# Interface mutations in a nanobody designed against a DUF2147 protein

The target is a DUF2147 domain-containing protein from Alphaproteobacteria.

Target sequence: MRWLTVLLGLSLASAAWAEVDVPRDAACLLVVDGAEVIRGTCKFTPIDRDGSFTISGLNGKYFAYVLVGRPGRAEGFWNGTAYAGKAHYPLGDLYREDACWVNDRASVCAW

Starting nanobody (numbered sequentially along the chain): EVQLVESGGGVVQPGGSLRLSCVASRIIYSIKAMAWYRQTPGNQRDWLATILSRSIKEYADSVKGRFTVSRDNAKNTVYLQMNSLRPEDTALYYCRDLKRDYWGQGTLVTVSS

The two are predicted to dock like this:
């Protein structure tokens, strides 16, 4: 009696890792200076394996970046004006609170 | 501790080209989210270009179409290719690590006839 173990590469646990630069639907909140500029379904895009990401409203008006420099701390940026294609306007230093990155000016959340 | 080192500045005639490089002082640090700025005497640093990933790049209107930011992950280096240079592009050019808010020392670009 012979056991033939066919090691087909069906161990796809290494496949479909978090894909950087691949957008997916999420629920988002972007609040800046008391204004909710994104709320609801959005595009969420990981941009690094350290938890850095972008969010973009589906209407194309606003988007923001969260750039994680160390655990629990990030720099935020956003486009500042509806339909502006440049996100170099600072939100400042952000702190992690659950699903959100926050400071006294801004909240950037994704679920 | 990480230091950023810019290089590739120099003197060039109008219409010429230069490529600036920015590399981290420690090879084990990955350069990822980076931006380029320039500064003239008596003025604040002006944002020029940002690279967040291979697909996310942004440019100031004053340089769009003339400057291209890129990254070589194998060399841990970010580049600024500057084409069609003008005298008003004369400045000290800095790279910035956006995740850690580190700045380089700058490299001087002079565009003169």

All structures were computer models, and all effects on binding were predicted from those models rather than measured.

## CDR2 and the central contacts

The first variant combined S53R and E58M in CDR2. Binder S53 had hydrogen-bonded to target D21, while binder E58 lay against target Y65 and K86 and hydrogen-bonded to Y65 and the A87 backbone. The variant was predicted to bind more loosely than the parent sequence. No reliable pose emerged, but methionine cannot reproduce the hydrogen bonding of a carboxylate, which may have contributed.

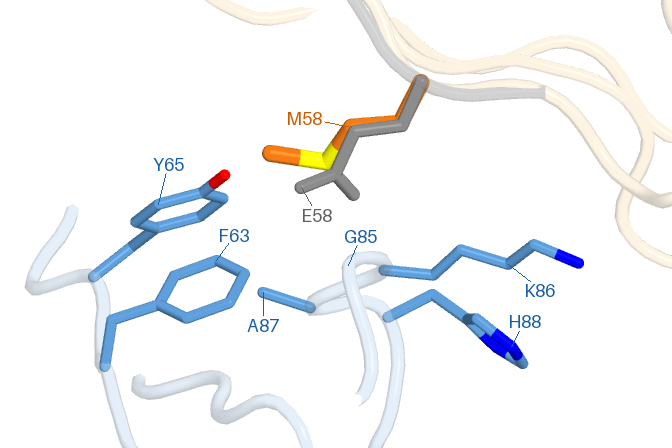
E58M laid onto the parent pose near target Y65, K86 and A87, with the old side chain gray, the new one orange and target residues blue. In every panel, a dashed line is a polar contact in that particular model; the text goes by what most predictions agree on, which may be fewer bonds.

I56V and L98E altered two aliphatic side chains. Binder I56 had grazed target I47, T54 and Y65, and L98, in CDR3, had rested on target L67 and F77. Predicted binding was much weaker than that of the parent sequence. The complex could not be modelled with confidence. Burying a charge against leucine and phenylalanine is a plausible cost, although the shorter valine may also have mattered.

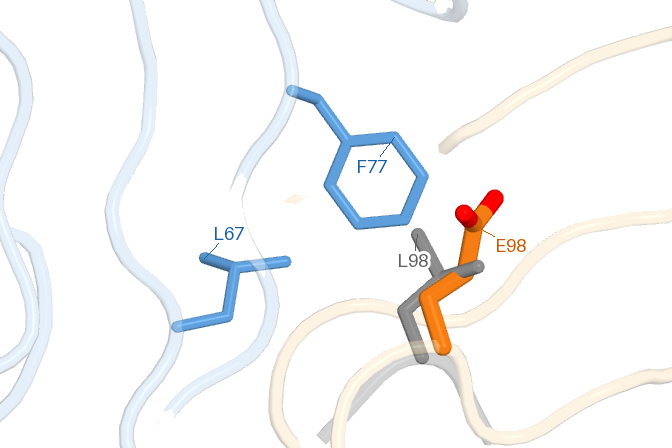
L98E laid onto the parent pose beside target L67 and F77.

A33G removed a CDR1 methyl group that touched target L67, and R54T replaced an arginine that only brushed target D21. For this binder, the modelled association was strongly disfavored relative to the parent sequence. The pose was uncertain, and such small contacts do not readily explain the drop. Glycine may have loosened the binder's backbone.

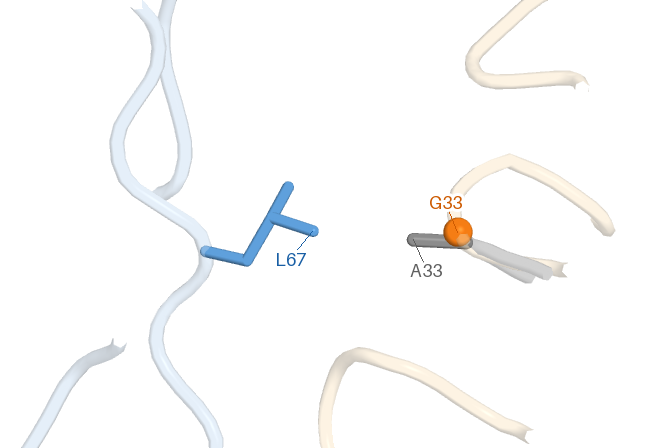
A33G beside target L67.

R54Y was paired with E58R, changing the same marginal neighbor of target D21 and the glutamate bonded to target Y65 and A87. Binding was expected to be far weaker than that of the parent sequence. No dependable pose was obtained. Arginine at position 58 would put a positive charge beside target K86, a likely source of repulsion.

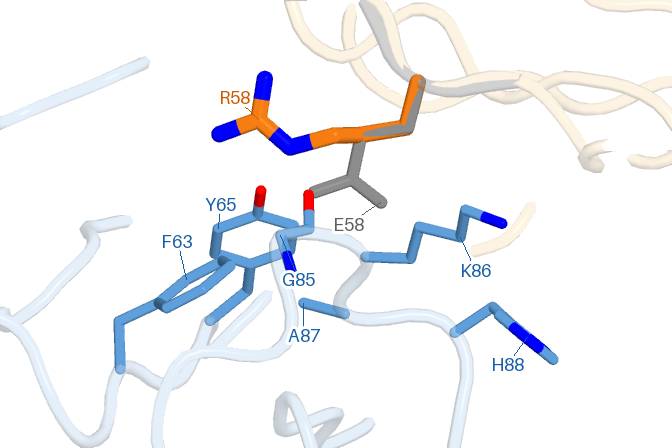
E58R laid onto the parent pose near target Y65, K86 and A87.

## The acidic loops

K32N and K99S removed two lysines. Binder K32 had formed a salt bridge with target D48, and K99 had bridged D48 and D50 while lying along L67 and V68. The variant was predicted to bind much more loosely than the parent sequence. Its placement was unresolved, but short, neutral side chains would presumably leave the target aspartates without charge partners.

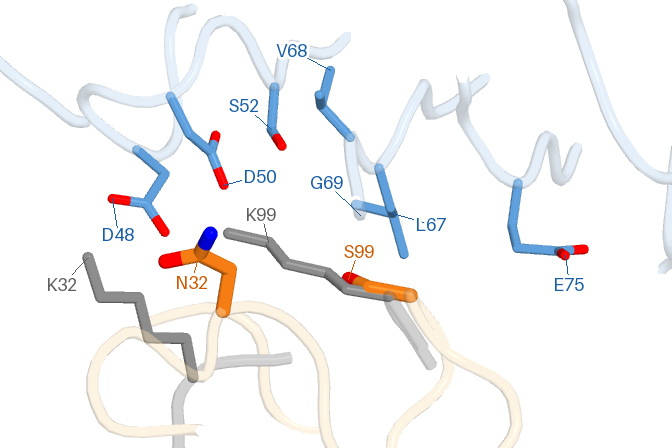
K99S and K32N laid onto the parent pose near target D48, D50, L67 and V68.

S53A deleted the hydroxyl bonded to target D21, and Y59S shortened a residue in faint contact with target K86. Computed binding was weaker than that of the parent sequence. Binder A53 only grazed D21, while S59 remained marginal at K86, making the lost hydrogen bond the likelier cause.

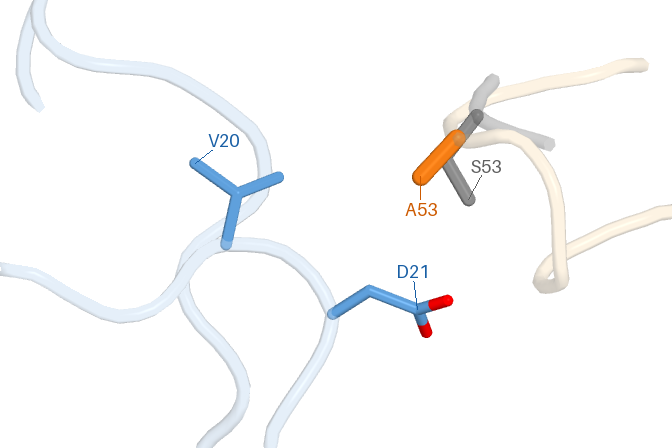
S53A beside target V20 and D21.

S53N, S55R and D101N were introduced together. Binder S53 had hydrogen-bonded to target D21, S55 had scarcely reached it, and D101 had no steady partner. The predicted association was favored over that of the parent sequence, and this variant became the new parent.

Binder N53 kept the hydrogen bond, R55 lay against D21 and formed a salt bridge with it, and N101 brushed target E75. Elsewhere, binder A33 left target L67, and binder R100 approached the like-charged target R70. The new ion pair and the removal of an acid near E75 could both have helped, but their effects were not separated.

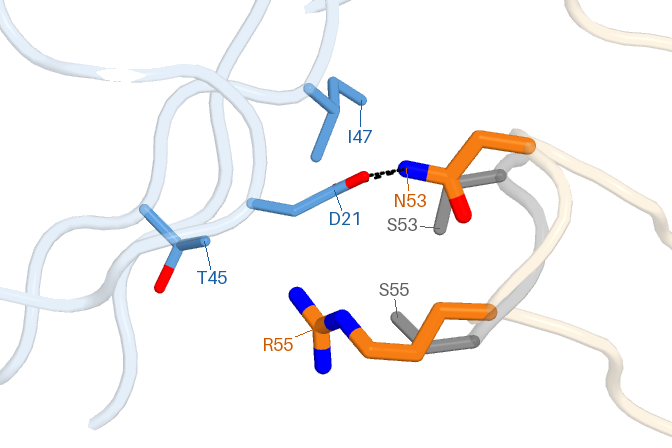
S53N and S55R near target D21, T45 and I47.

## CDR3 and the periphery

R96W and Y102W placed tryptophans in CDR3, where binder R96 had leaned on target F77 and Y102 had grazed target R70. Binding was expected to be much weaker than that of the parent sequence. No trustworthy pose was found. The bulky, rigid indole rings may have crowded the interface or reshaped the loop.

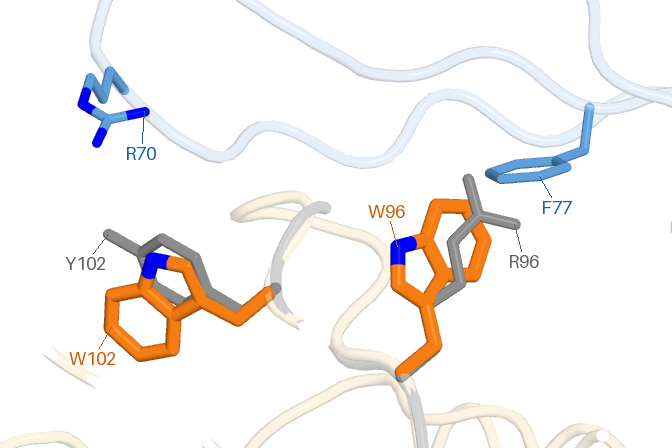
R96W and Y102W laid onto the parent pose near target R70 and F77.

S30N in CDR1 and K57I in CDR2 changed residues with no consistent target contact. The variant was predicted to bind more tightly than the parent sequence, and both mutations were retained. Neither new residue engaged the target, although binder N101 now settled against target E75. The contacts offer no direct explanation for the gain.

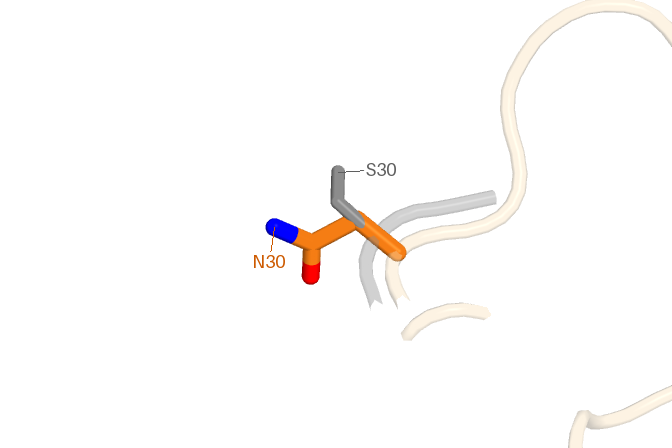
S30N, with no target residue close enough to be drawn.

N53Y and R55D replaced the binder asparagine hydrogen-bonded to target D21 and the arginine resting against it. Modelled binding was far weaker than that of the parent sequence. The pose was unreliable. Aspartate would be expected to repel D21, and tyrosine may have been too large to substitute for the short amide.

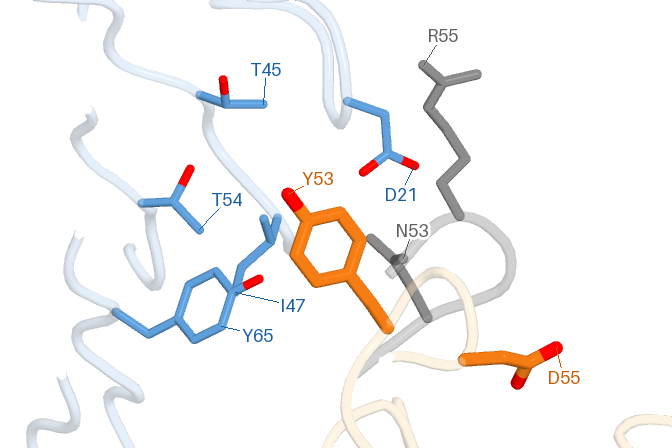
N53Y and R55D near target D21, I47, T54 and Y65.

I28D and R54A changed two residues that had no steady contact in the parent complex. For this binder, the computed association was favored over that of the parent sequence, which it replaced. Both positions stayed out of regular contact, and binder R100 stopped packing against target G69. These observations do not account for the improvement, which may have been indirect.

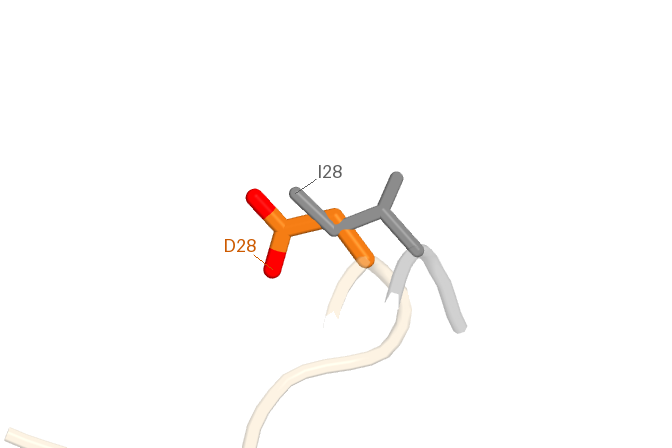
I28D, with no target residue close enough to be drawn.

## The strand surface and its flanking loops

E58R was combined with Y102Q. Binder E58 still held its contacts with target Y65, K86 and A87, and Y102 now hydrogen-bonded to target R70. Binding was expected to be much weaker than that of the parent sequence. The model gave no confident arrangement. A second large drop with E58R was consistent with repulsion from K86, though glutamine may also have been too short to reach R70.

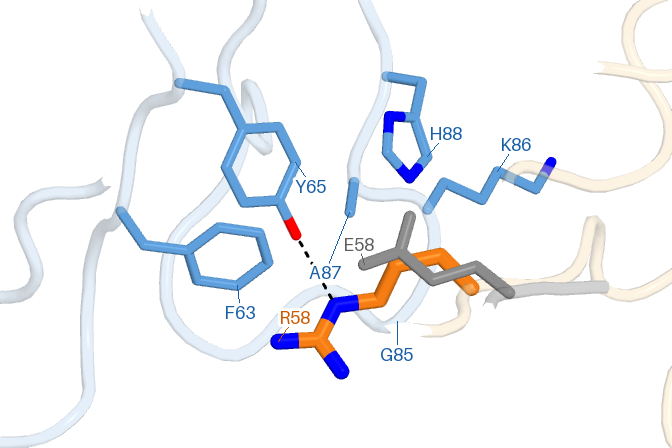
E58R near target Y65, K86, A87 and H88.

K32Y replaced a lysine now paired with target D50, and N53S restored serine where asparagine hydrogen-bonded to target D21 and the I47 backbone. The variant was predicted to bind more loosely than the parent sequence. Binder Y32 found no stable partner, S53 only skimmed D21, and binder I56 came away from target Y65. The lost salt bridge and hydrogen bonds probably shared the responsibility.

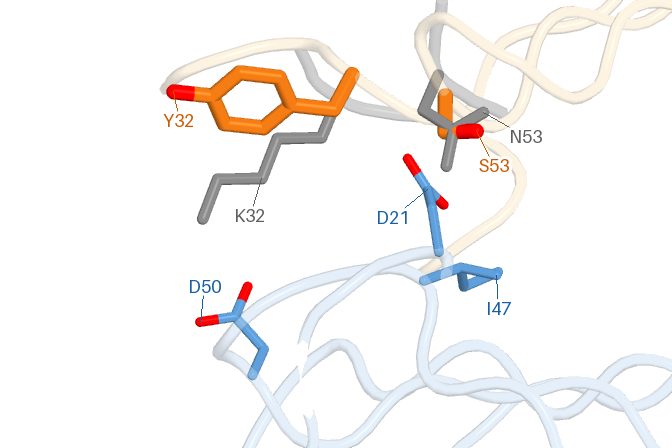
N53S and K32Y near target D21, I47 and D50.

I56L and K99R were both chemically conservative. Binder I56 had rested on target Y65. Binder K99 had bridged target D48 and D50, run along L67, V68 and G69, and hydrogen-bonded to the V68 backbone. Predicted binding was far weaker than that of the parent sequence.

Binder L56 contacted target I47 instead of Y65, and R99 kept the D50 bridge and the packing but lost its bonds to D48 and V68. New contacts from binder L52 to target I47 and from binder R100 to target G69 did not compensate. Shape thus appeared to matter as well as charge or hydrophobicity, with the broad guanidinium possibly fitting less well than lysine's compact tip.

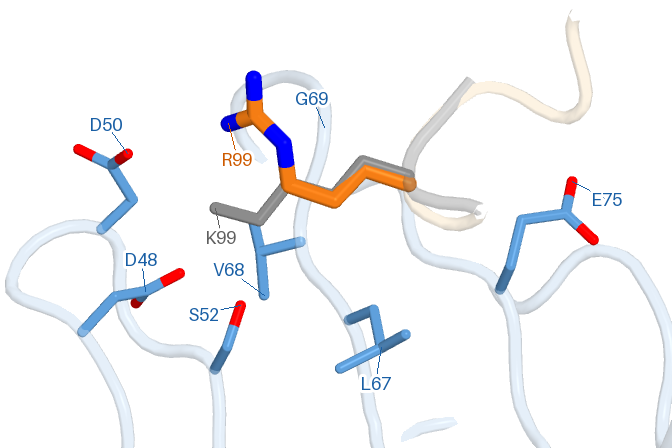
K99R near target D48, D50, L67, V68 and G69.

L52V shortened the leucine lying on target Y65 and L67, while E58Y replaced the glutamate bonded to target Y65 and A87. The modelled association was strongly disfavored relative to the parent sequence. No pose could be assigned with confidence. Valine may have left a gap, and tyrosine, like methionine and arginine before it, lacked the carboxylate that seemed to suit position 58.

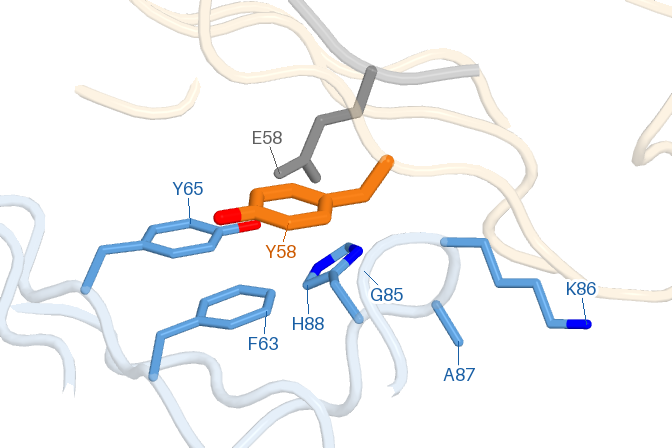
E58Y near target Y65, K86, A87 and H88.

L52Y, I56F and L98N changed the hydrophobic center, where binder L52 had covered target Y65 and L67, I56 had met Y65, and L98 had covered L67 and F77. Binding was expected to be much weaker than that of the parent sequence.

The nanobody shifted. Its Y52 additionally reached target F77 and the A87 backbone, F56 added target I47, and N98 exchanged target L67 for P90. Binder A33 and R55 found new partners, but the K32 bridge to target D50 and the N53 bond to target D21 were lost. The larger rings and polar asparagine may have gained their contacts by displacing a better-matched arrangement.

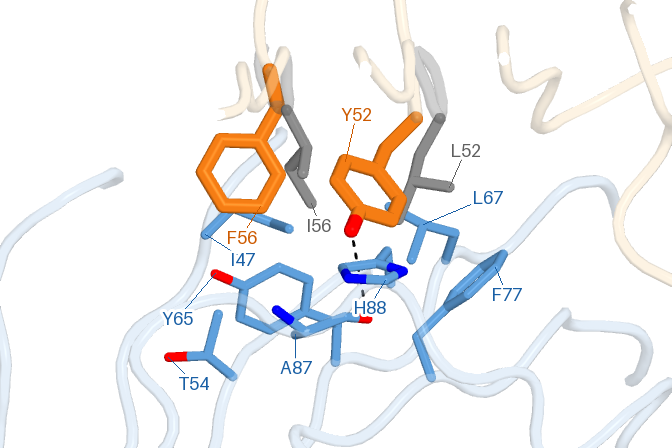
L52Y and I56F near target I47, Y65, L67, F77 and A87, with the parent binder laid onto the new pose.

## The D21 site

D28I restored isoleucine at a position without steady contact, and N53G removed the side chain bonded to target D21 and the I47 backbone. The variant was predicted to bind far more loosely than the parent sequence. Binder I28 remained unengaged, and G53 only grazed its former partners. Binder A54 picked up a backbone bond to D21 and A33 regained target L67, but K32 lost its bridge to target D50, R55 its packing on D21, and I56 its contact with target Y65. Asparagine may have braced the surrounding interface, although the reversion at position 28 could also have contributed.

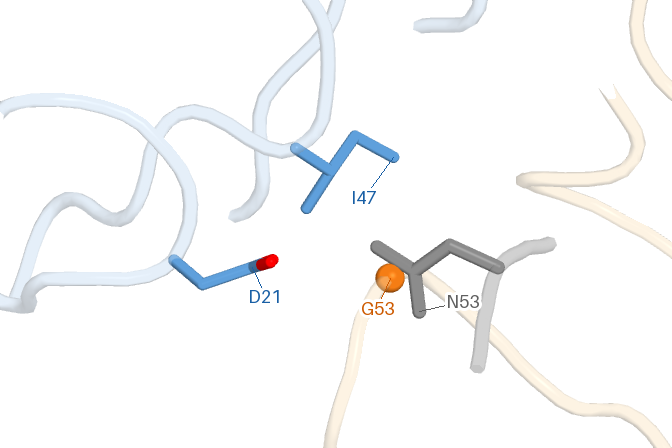
N53G beside target D21 and I47.

N53L and R55N replaced the same asparagine and the arginine salt-bridged to target D21. Computed binding was much weaker than that of the parent sequence. Binder L53 merely brushed target I47 and D48, and N55 hardly reached D21, while binder R100 regained target G69. Leucine resembles asparagine in size but its side chain cannot hydrogen-bond, so the loss of polar pairing at both positions was the likely cause.

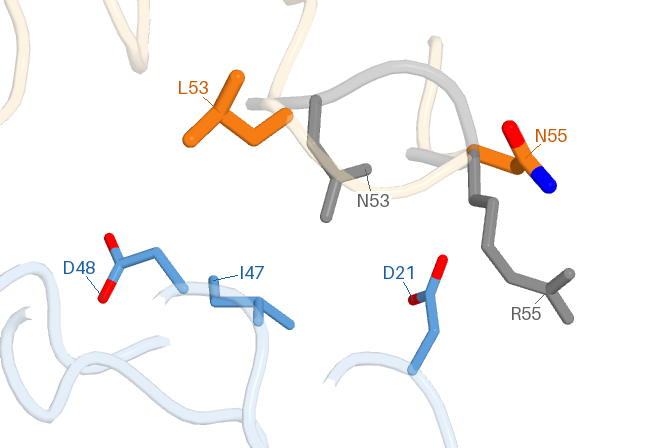
N53L and R55N near target D21, I47 and D48.

## The overall interface

The best design carried I28D, S30N, S53N, R54A, S55R, K57I and D101N. It had a confidently modelled interface and was predicted to bind far more strongly than the starting nanobody.

Final sequence: EVQLVESGGGVVQPGGSLRLSCVASRIDYNIKAMAWYRQTPGNQRDWLATILNARIIEYADSVKGRFTVSRDNAKNTVYLQMNSLRPEDTALYYCRDLKRNYWGQGTLVTVSS

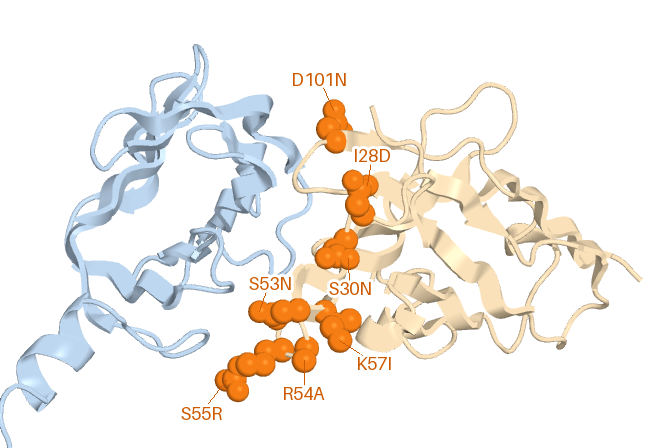
The final complex, with the target pale blue, the binder pale orange and side chains that differ from the start as orange spheres.

Because mutations were always combined, preferences at single positions remain inferences. The predictions favored aliphatic binder residues L52, I56 and L98 over the target surface formed by Y65, L67 and F77, with R96 also resting on F77. Around this center, they favored complementary polar groups: binder N53 and R55 at target D21, and lysines 32 and 99 at the target's D48–D50 loop. Binder E58 supplied a carboxylate to target Y65 and A87 beside K86, supported by the untested framework residues W47 and D61. At the edge, neutral binder N101 suited target E75, and binder Y102 bonded to target R70.

The predictions disfavored variants that resized the central side chains, made position 98 polar, placed tryptophans at 96 and 102, or replaced N53, E58 or either lysine. Like charges facing target D21 or K86 were also associated with large predicted losses.